# Tuning a Helical Minibinder Against a Closterium Target

The surface covered by the starting binder was a long helical face near the target's C-terminus, where aromatic and aliphatic side chains lie among polar and charged ones. The target was biogenesis of lysosome-related organelles complex 1 subunit 1, possibly a single domain of it, from the Closterium peracerosum-strigosum-littorale complex.

Target sequence: MHRTRSDRKATESTEEGVTQERLAQARVASLAAAEPLAAALRETLSEASGVREAVRQEQAVQAELGEVVCEVGRFQEQHQKWASAFNDLHTAIKLA

The starting three-helix minibinder, 81 residues long: SIREIVYEKIAYIFELLDESIAMLEESDTKVSKILIPYTKSVRGTTEEIEYLFGEDVDAAADLALQKLNEPIAFEKVLSLA

A model of the two together, with the target as the first chain:
Amino acid sequence: MHRTRSDRKATESTEEGVTQERLAQARVASLAAAEPLAAALRETLSEASGVREAVRQEQAVQAELGEVVCEVGRFQEQHQKWASAFNDLHTAIKLA
Amino acid sequence: SIREIVYEKIAYIFELLDESIAMLEESDTKVSKILIPYTKSVRGTTEEIEYLFGEDVDAAADLALQKLNEPIAFEKVLSLA
């Protein structure tokens, strides 16, 4: 296997010294510019994971609220029975 | 007699309240924990009505009317849950 790409790196010690330095500077600048982008992508992925967790928590809260509404509804039915019974009691007391 | 009818209505209210307490005690939720003390308070008021009926009929009637007109505090229950 011919390693021409590796050899290019090894052969530039003289007249290509200025050109190699400019390529090295361009690579450094590209890596320096890429680092903020990589950091932004990592932060975005972390934020997306946090959003999914927040959605799951909201769904659990909505399910819990549904249970609360159902229980309050059953209690309202019983409270209506109490109100009717207290009305009958008041009527009976007034007749006494 | 009308007096017997009054005691029958009081007994029926005790049955309704005891049934409600039993249902709430089987439910292990934030809602049931809020409603149990309230329901027991209503039962205590019913005991007071029974006592007052033997001592001061007008006071017993006033207290029964207060409970009949007591607003439902469902908004408070929901806000605490």
């Amino acid at each position: 296997m011919h390693r021409t790409r590796s050899d290019r790196k090894a052969t530039e010690s003289t007249e290509e010294g200025v050109t190699q330095e400019r390529l090295a500077q361009a690579r450094v600048a590209s890596l320096a510019a890429a680092e903020p982008l990589a950091a932004a992508l990592r932060e975005t992925l972390s934020e997306a994971s946090g959003v999914r967790e927040a959605v799951r928590q909201e769904q659990a809260v909505q399910a819990e609220l549904g249970e609360v509404v159902c229980e309050v509804g059953r209690f309202q039915e019983q409270h209506q029975k109490w109100a009717s019974a207290f009305n009958d009691l008041h009527t009976a007391i007034k007749l006494a | 007699s009308i007096r017997e009818i009054v005691y029958e209505k009081i007994a029926y209210i005790f049955e309704l309240l005891d049934e409600s307490i039993a249902m709430l005690e089987e439910s292990d939720t934030k809602v049931s924990k809020i409603l149990i003390p309230y329901t027991k308070s209503v039962r205590g008021t019913t005991e007071e009505i029974e006592y007052l009926f033997g001592e001061d009929v007008d006071a017993a009637a006033d207290l029964a009317l207060q409970k009949l007109n007591e607003p439902i505090a469902f908004e408070k229950v929901l806000s605490l849950a």

All structures and outcomes were computed rather than measured, with each effect inferred by comparing predicted interfaces. Every candidate was made by swapping residues in the template, the best design up to that point, and was judged against it.

## 1. L16Q+L78R

Under L16Q+L78R, the binder's predicted affinity moved downward. Leu16 in binder helix 1 had rested against target Lys81 and Trp82, while Leu78 in helix 3 only grazed target Val68 and Val72. The candidate could not be placed reliably. Polar replacements may have suited these nonpolar contacts poorly, but neither swap could be blamed alone.

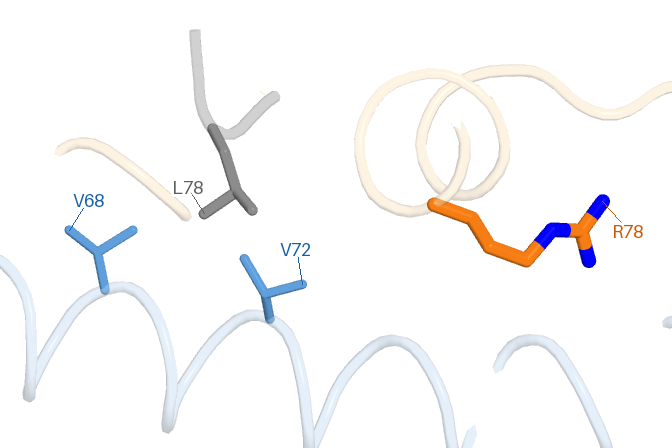
L78R near target Val68 and Val72, with the candidate laid onto the template's pose, the old side chain gray, the new one orange and target residues blue. Throughout, dashed lines are the polar contacts of just the one model drawn; only those that persist from model to model count as bonds in the text.

## 2. A61M

Predicted affinity for the A61M variant went down. Ala61 in binder helix 3 had sat against target Ile93, and with methionine there the binding mode became uncertain. The longer side chain plausibly crowded a space that suited a methyl group.

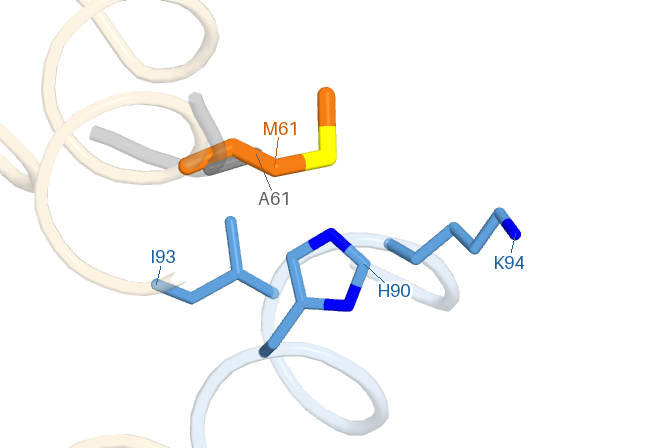
A61M beside target His90, Ile93 and Lys94.

## 3. Y12P+A64E

Y12P+A64E was expected to weaken the complex with the target. Binder Tyr12 in helix 1 had covered target Ala85, and binder Ala64 in helix 3 had met target Leu89 and His90. No dependable pose emerged. Proline can disrupt a helix, and glutamate brings charge near a hydrophobic patch, so either could have contributed.

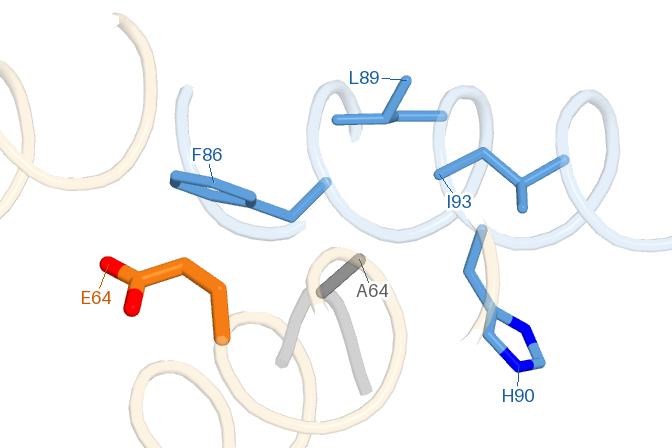
A64E laid onto the template's pose, with target Phe86, Leu89, His90 and Ile93.

## 4. I13Y+V42F

In terms of predicted binding, I13Y+V42F made the binder inferior to the template. Ile13 in binder helix 1 had contacted target Ala85, Phe86 and Leu89, and Val42 in helix 2 had contacted target Trp82 and Phe86. The added rings may have overfilled this region, although the candidate's placement was unresolved and the swaps were not separated.

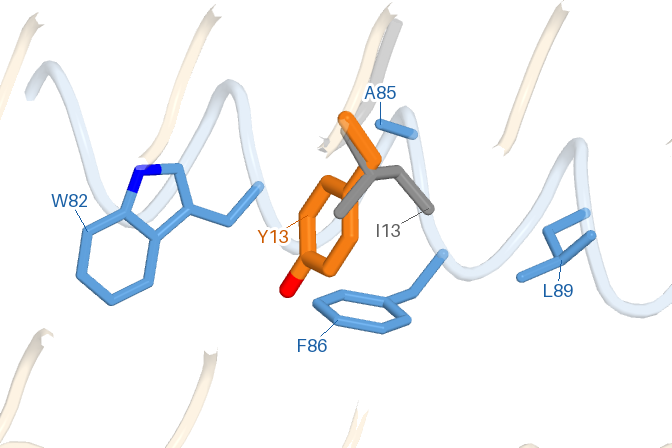
I13Y laid onto the template's pose, with target Trp82, Ala85, Phe86 and Leu89.

## 5. I13N

The model suggested that I13N left affinity about where it was. In binder helix 1, asparagine kept isoleucine's contact with target Ala85 but gave up Phe86 and Leu89. Binder Leu16 also parted from target Trp82, and binder Ala81 from target Val68. The contacts did not explain why these losses cost so little, and the swap was not kept.

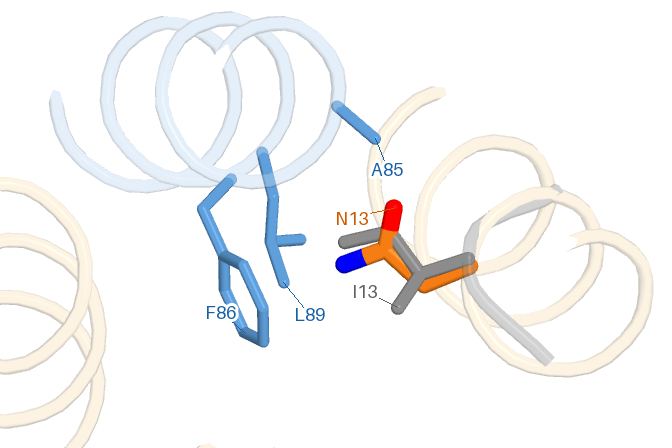
I13N with target Ala85, Phe86 and Leu89, the old binder laid onto the new pose.

## 6. E70Q

For binding to the target, E70Q was predicted to be roughly neutral. Glu70 in binder helix 3 had only brushed target His79, so its charge probably mattered little in this template. The candidate's pose was uncertain, and the starting design remained the template.

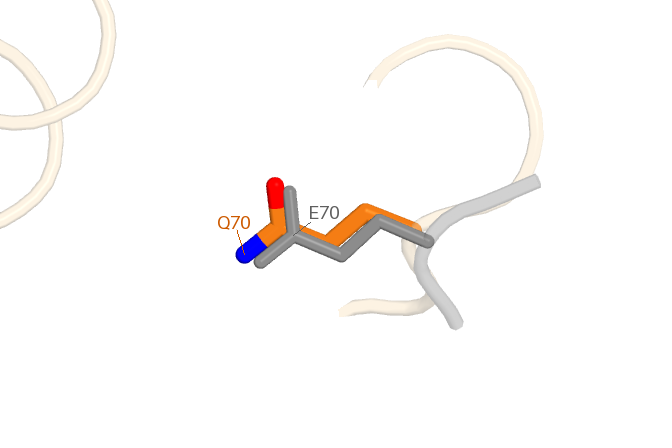
E70Q, with no target residue close enough to be drawn.

## 7. G44E+K67Q

Under G44E+K67Q, modelled affinity moved upward, and the candidate became the template. Position 44 in binder helix 2 had no consistent target contact before or after, while Gln67 in helix 3 lay against target Phe86 as lysine had.

The pose shifted, however. Binder Ile34 reached target Pro36 and Leu37, and binder Tyr38 reached target Ser30, engaging another helical stretch. In exchange, binder Ile72 left target His79 and binder Ala81 left target Val68. Replacing glycine may have steadied helix 2, or removing a charge may have suited the aromatic neighbour, but neither swap was tested alone.

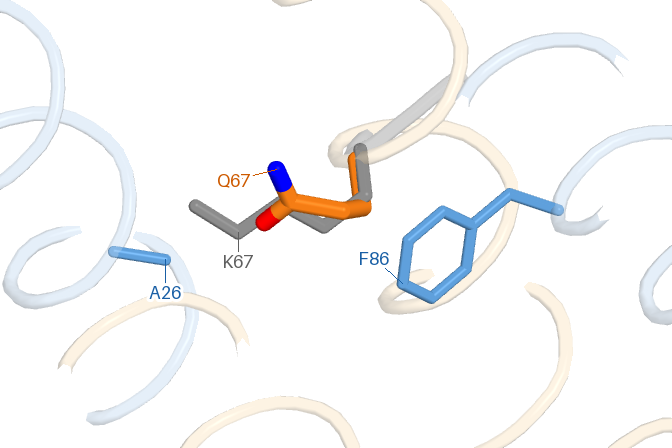
K67Q with target Ala26 and Phe86, the old binder laid onto the new pose.

## 8. I2Q

Predicted affinity for the I2Q variant went up, and the swap was carried forward. At the start of binder helix 1, glutamine preserved isoleucine's packing with target Leu95 and Ala96 and added a hydrogen bond to the backbone of target Ala92. Binder Leu78 also settled against target Val72. Backbone carbonyls near the end of a helix often lack partners, which may explain why an amide suited this spot.

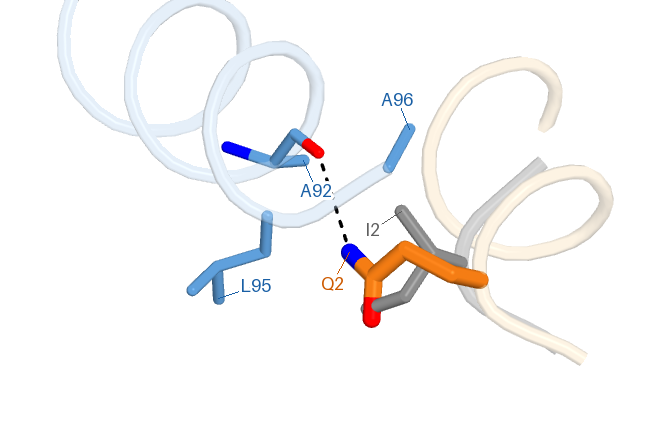
I2Q beside target Ala92, Leu95 and Ala96.

## 9. I34V

I34V was expected to leave the complex essentially unchanged in strength, and it was not adopted. Ile34 in binder helix 2 had touched target Ala33, Pro36 and Leu37. Valine, one carbon smaller, lost only Ala33, suggesting that this contact was dispensable.

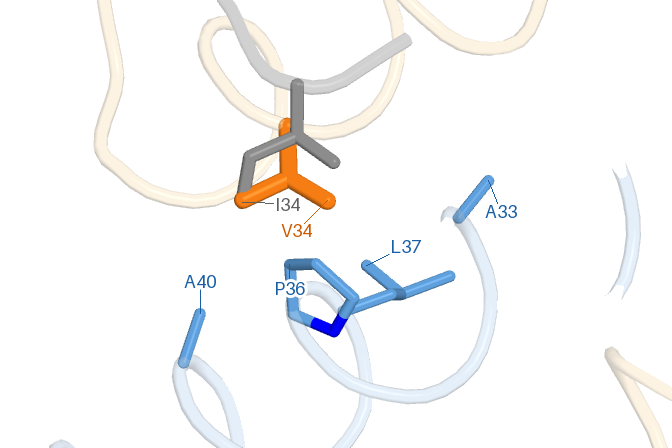
I34V beside target Ala33, Pro36, Leu37 and Ala40.

## 10. V42S

In terms of computed binding, V42S made the binder far inferior to the template. Val42 in binder helix 2 had nestled against target Trp82 and Phe86, whereas serine scarcely reached Trp82. The pose shifted, pulling binder Ile34 off target Pro36 and Leu37, and binder Tyr38 off target Ser30.

New contacts from binder Ile72 to target Phe75 and His79, and from binder Phe74 to target Val72, did not compensate. A small polar group probably left the aromatic patch poorly covered.

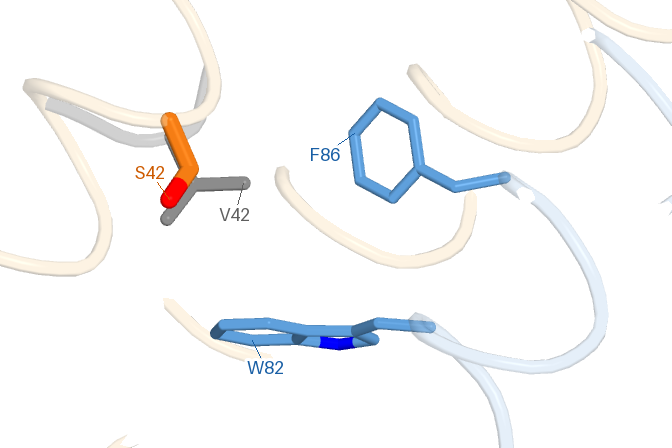
V42S beside target Trp82 and Phe86.

## 11. D56L

The model suggested that D56L left affinity far lower than before. Asp56, in the loop between binder helices 2 and 3, had no persistent target contact, and the candidate had no trustworthy pose, so contacts did not explain the drop. Aspartate often stabilizes turns and helix starts, a role leucine would fill poorly.

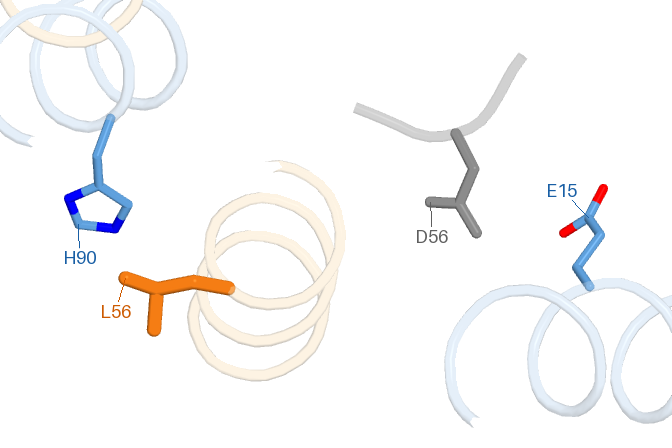
D56L laid onto the template's pose, with target Glu15 and His90.

## 12. L16V

For binding to the target, L16V was computed to be about neutral, and the template kept leucine. Valine in binder helix 1 still met target Lys81 but no longer Trp82, and binder Leu78 lost target Val72. A modest trim of this nonpolar side chain appeared tolerable.

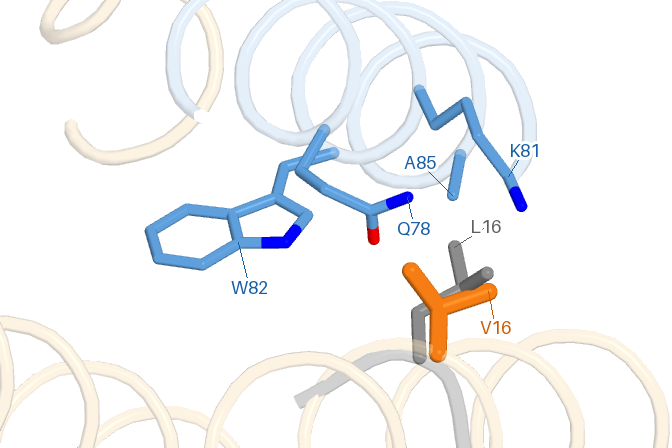
L16V beside target Gln78, Lys81, Trp82 and Ala85.

## 13. L16A

Under L16A, predicted affinity moved downward. Alanine lost leucine's packing with target Lys81 and only skimmed target Trp82. That tryptophan also lost its hydrogen bond with binder Ser20 and its packing with binder Tyr38. Taken with the valine result, this suggested that position 16 needed some bulk to support the surrounding interface.

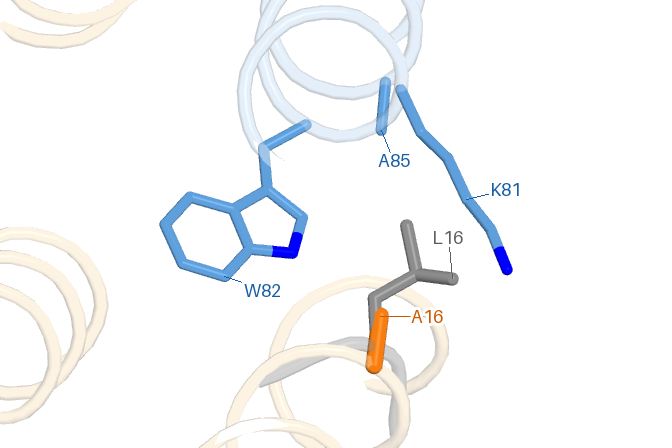
L16A beside target Lys81, Trp82 and Ala85.

## 14. T39R+A64H

Predicted affinity for the T39R+A64H variant went down sharply. Thr39 in binder helix 2 had adjoined target Trp82, and Ala64 in helix 3 had adjoined target Leu89 and His90. No reliable arrangement was found for the candidate. Both swaps put larger polar groups where compact ones had fitted, so crowding at either site was plausible.

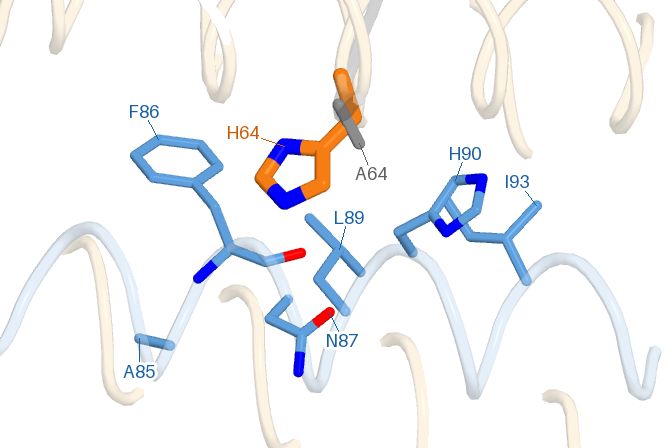
A64H laid onto the template's pose, with target Ala85, Phe86, Asn87, Leu89, His90 and Ile93.

## 15. E44W+F74M

E44W+F74M was expected to leave the complex about as strong as before, and neither swap was kept. Position 44 in binder helix 2 made no lasting target contact with either side chain. In helix 3, Phe74 had engaged target Leu37, Phe75 and His79, while methionine met target Ala33 instead. Binder Tyr38 also lost its hydrogen bond and packing with target His79. These changes did not account for the even result.

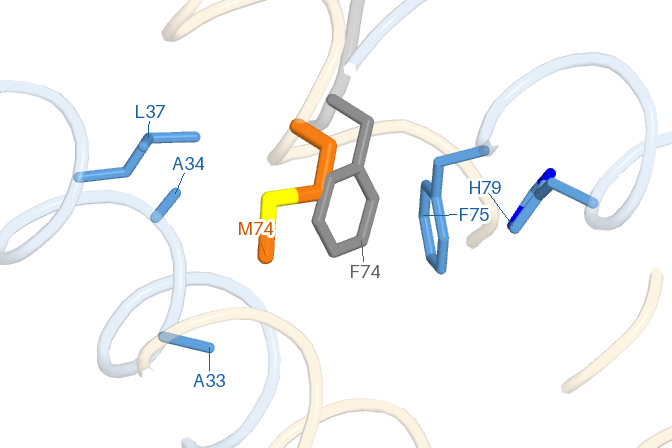
F74M beside target Ala33, Ala34, Leu37, Phe75 and His79.

## 16. P71I

In terms of predicted binding, P71I made the binder far superior to the template, which it replaced. Pro71 in binder helix 3 had touched only target His79, whereas isoleucine spanned His79, Trp82, Ala83 and Phe86. Binder Glu75 gained hydrogen bonds to target Gln76 and His79, along with packing against Gln76.

Binder Ser20 lost its hydrogen bond to target Gln78, and binder Ala64 lost target Leu89. The gain probably came from better coverage of the aromatic patch, perhaps helped by a more regular helix without proline.

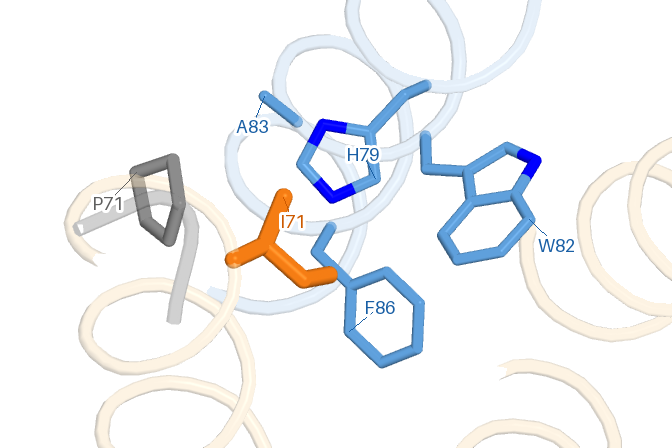
P71I beside target His79, Trp82, Ala83 and Phe86.

## 17. S20F

The model suggested that S20F left affinity roughly where it was, so the template stood. Ser20 in binder helix 1 had touched and hydrogen-bonded to target Trp82. Phenylalanine traded that bond for broader packing across target Phe75, Gln78 and Trp82.

Binder Ala64, Phe74 and Glu75 gained packing with target Leu89, Phe75 and His79, respectively. Meanwhile, binder Leu24 lost target Phe75, binder Leu68 lost target Phe86, and binder Ser27 lost its hydrogen bond to target Glu71. Gains and losses may have cancelled.

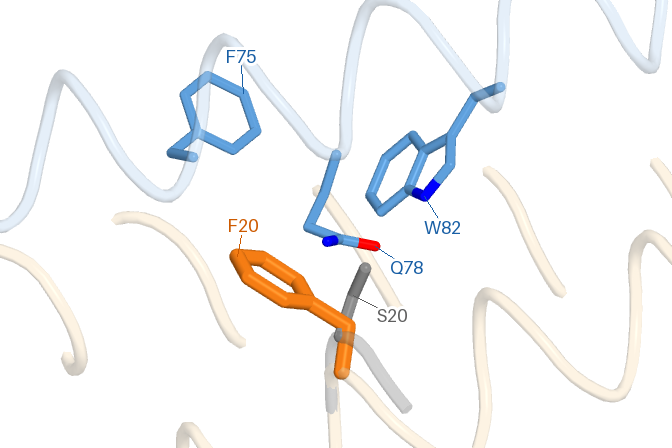
S20F beside target Phe75, Gln78 and Trp82.

## What this target wants from a binder

The best design was candidate 16, carrying I2Q+G44E+K67Q+P71I. It was predicted to bind far better than the start, with a confidently modelled interface.

Final sequence: SQREIVYEKIAYIFELLDESIAMLEESDTKVSKILIPYTKSVRETTEEIEYLFGEDVDAAADLALQQLNEIIAFEKVLSLA

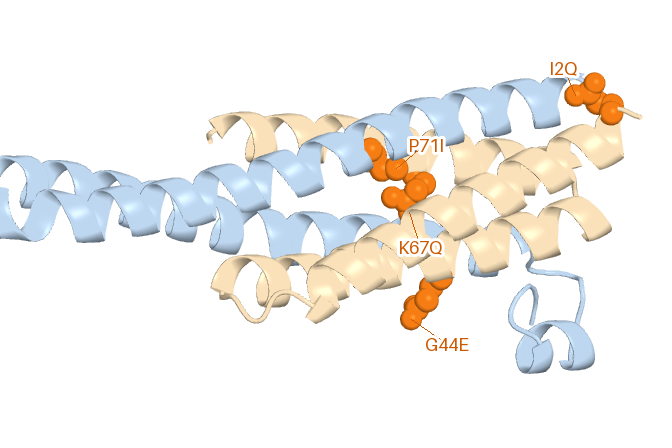
The whole final complex, with the target pale blue, the binder pale orange and side chains that differ from the start as orange spheres.

The predictions favored close nonpolar coverage of target Trp82 and Phe86. Binder Val42 and Ile71 gave the clearest evidence for branched hydrophobic side chains there, while position 16 accepted leucine or valine. Farther along, compact Ala61 suited target Ile93, and Ala64 probably suited target His90, although it was changed only in pairs.

Around this core, the predictions favored well-placed polar groups, notably binder Gln2 at the backbone of target Ala92. In the final model, binder Glu75 hydrogen-bonded to target Gln76, His79 and Gln80. Binder Lys30, Glu44 and Glu70 formed salt bridges with target Glu43, Arg22 and Arg27, respectively, though none of these bridges was shown to be essential. Glu44 and Gln67 earned their place only together, and positions 13, 20 and 34 tolerated the single swaps tried without gain.

The predictions argued against serine at binder position 42, alanine at 16, methionine at 61, proline at 71 and leucine in place of the loop's Asp56. Overall, they favored hydrophobic side chains sized to the available space, with polar partners at the edges.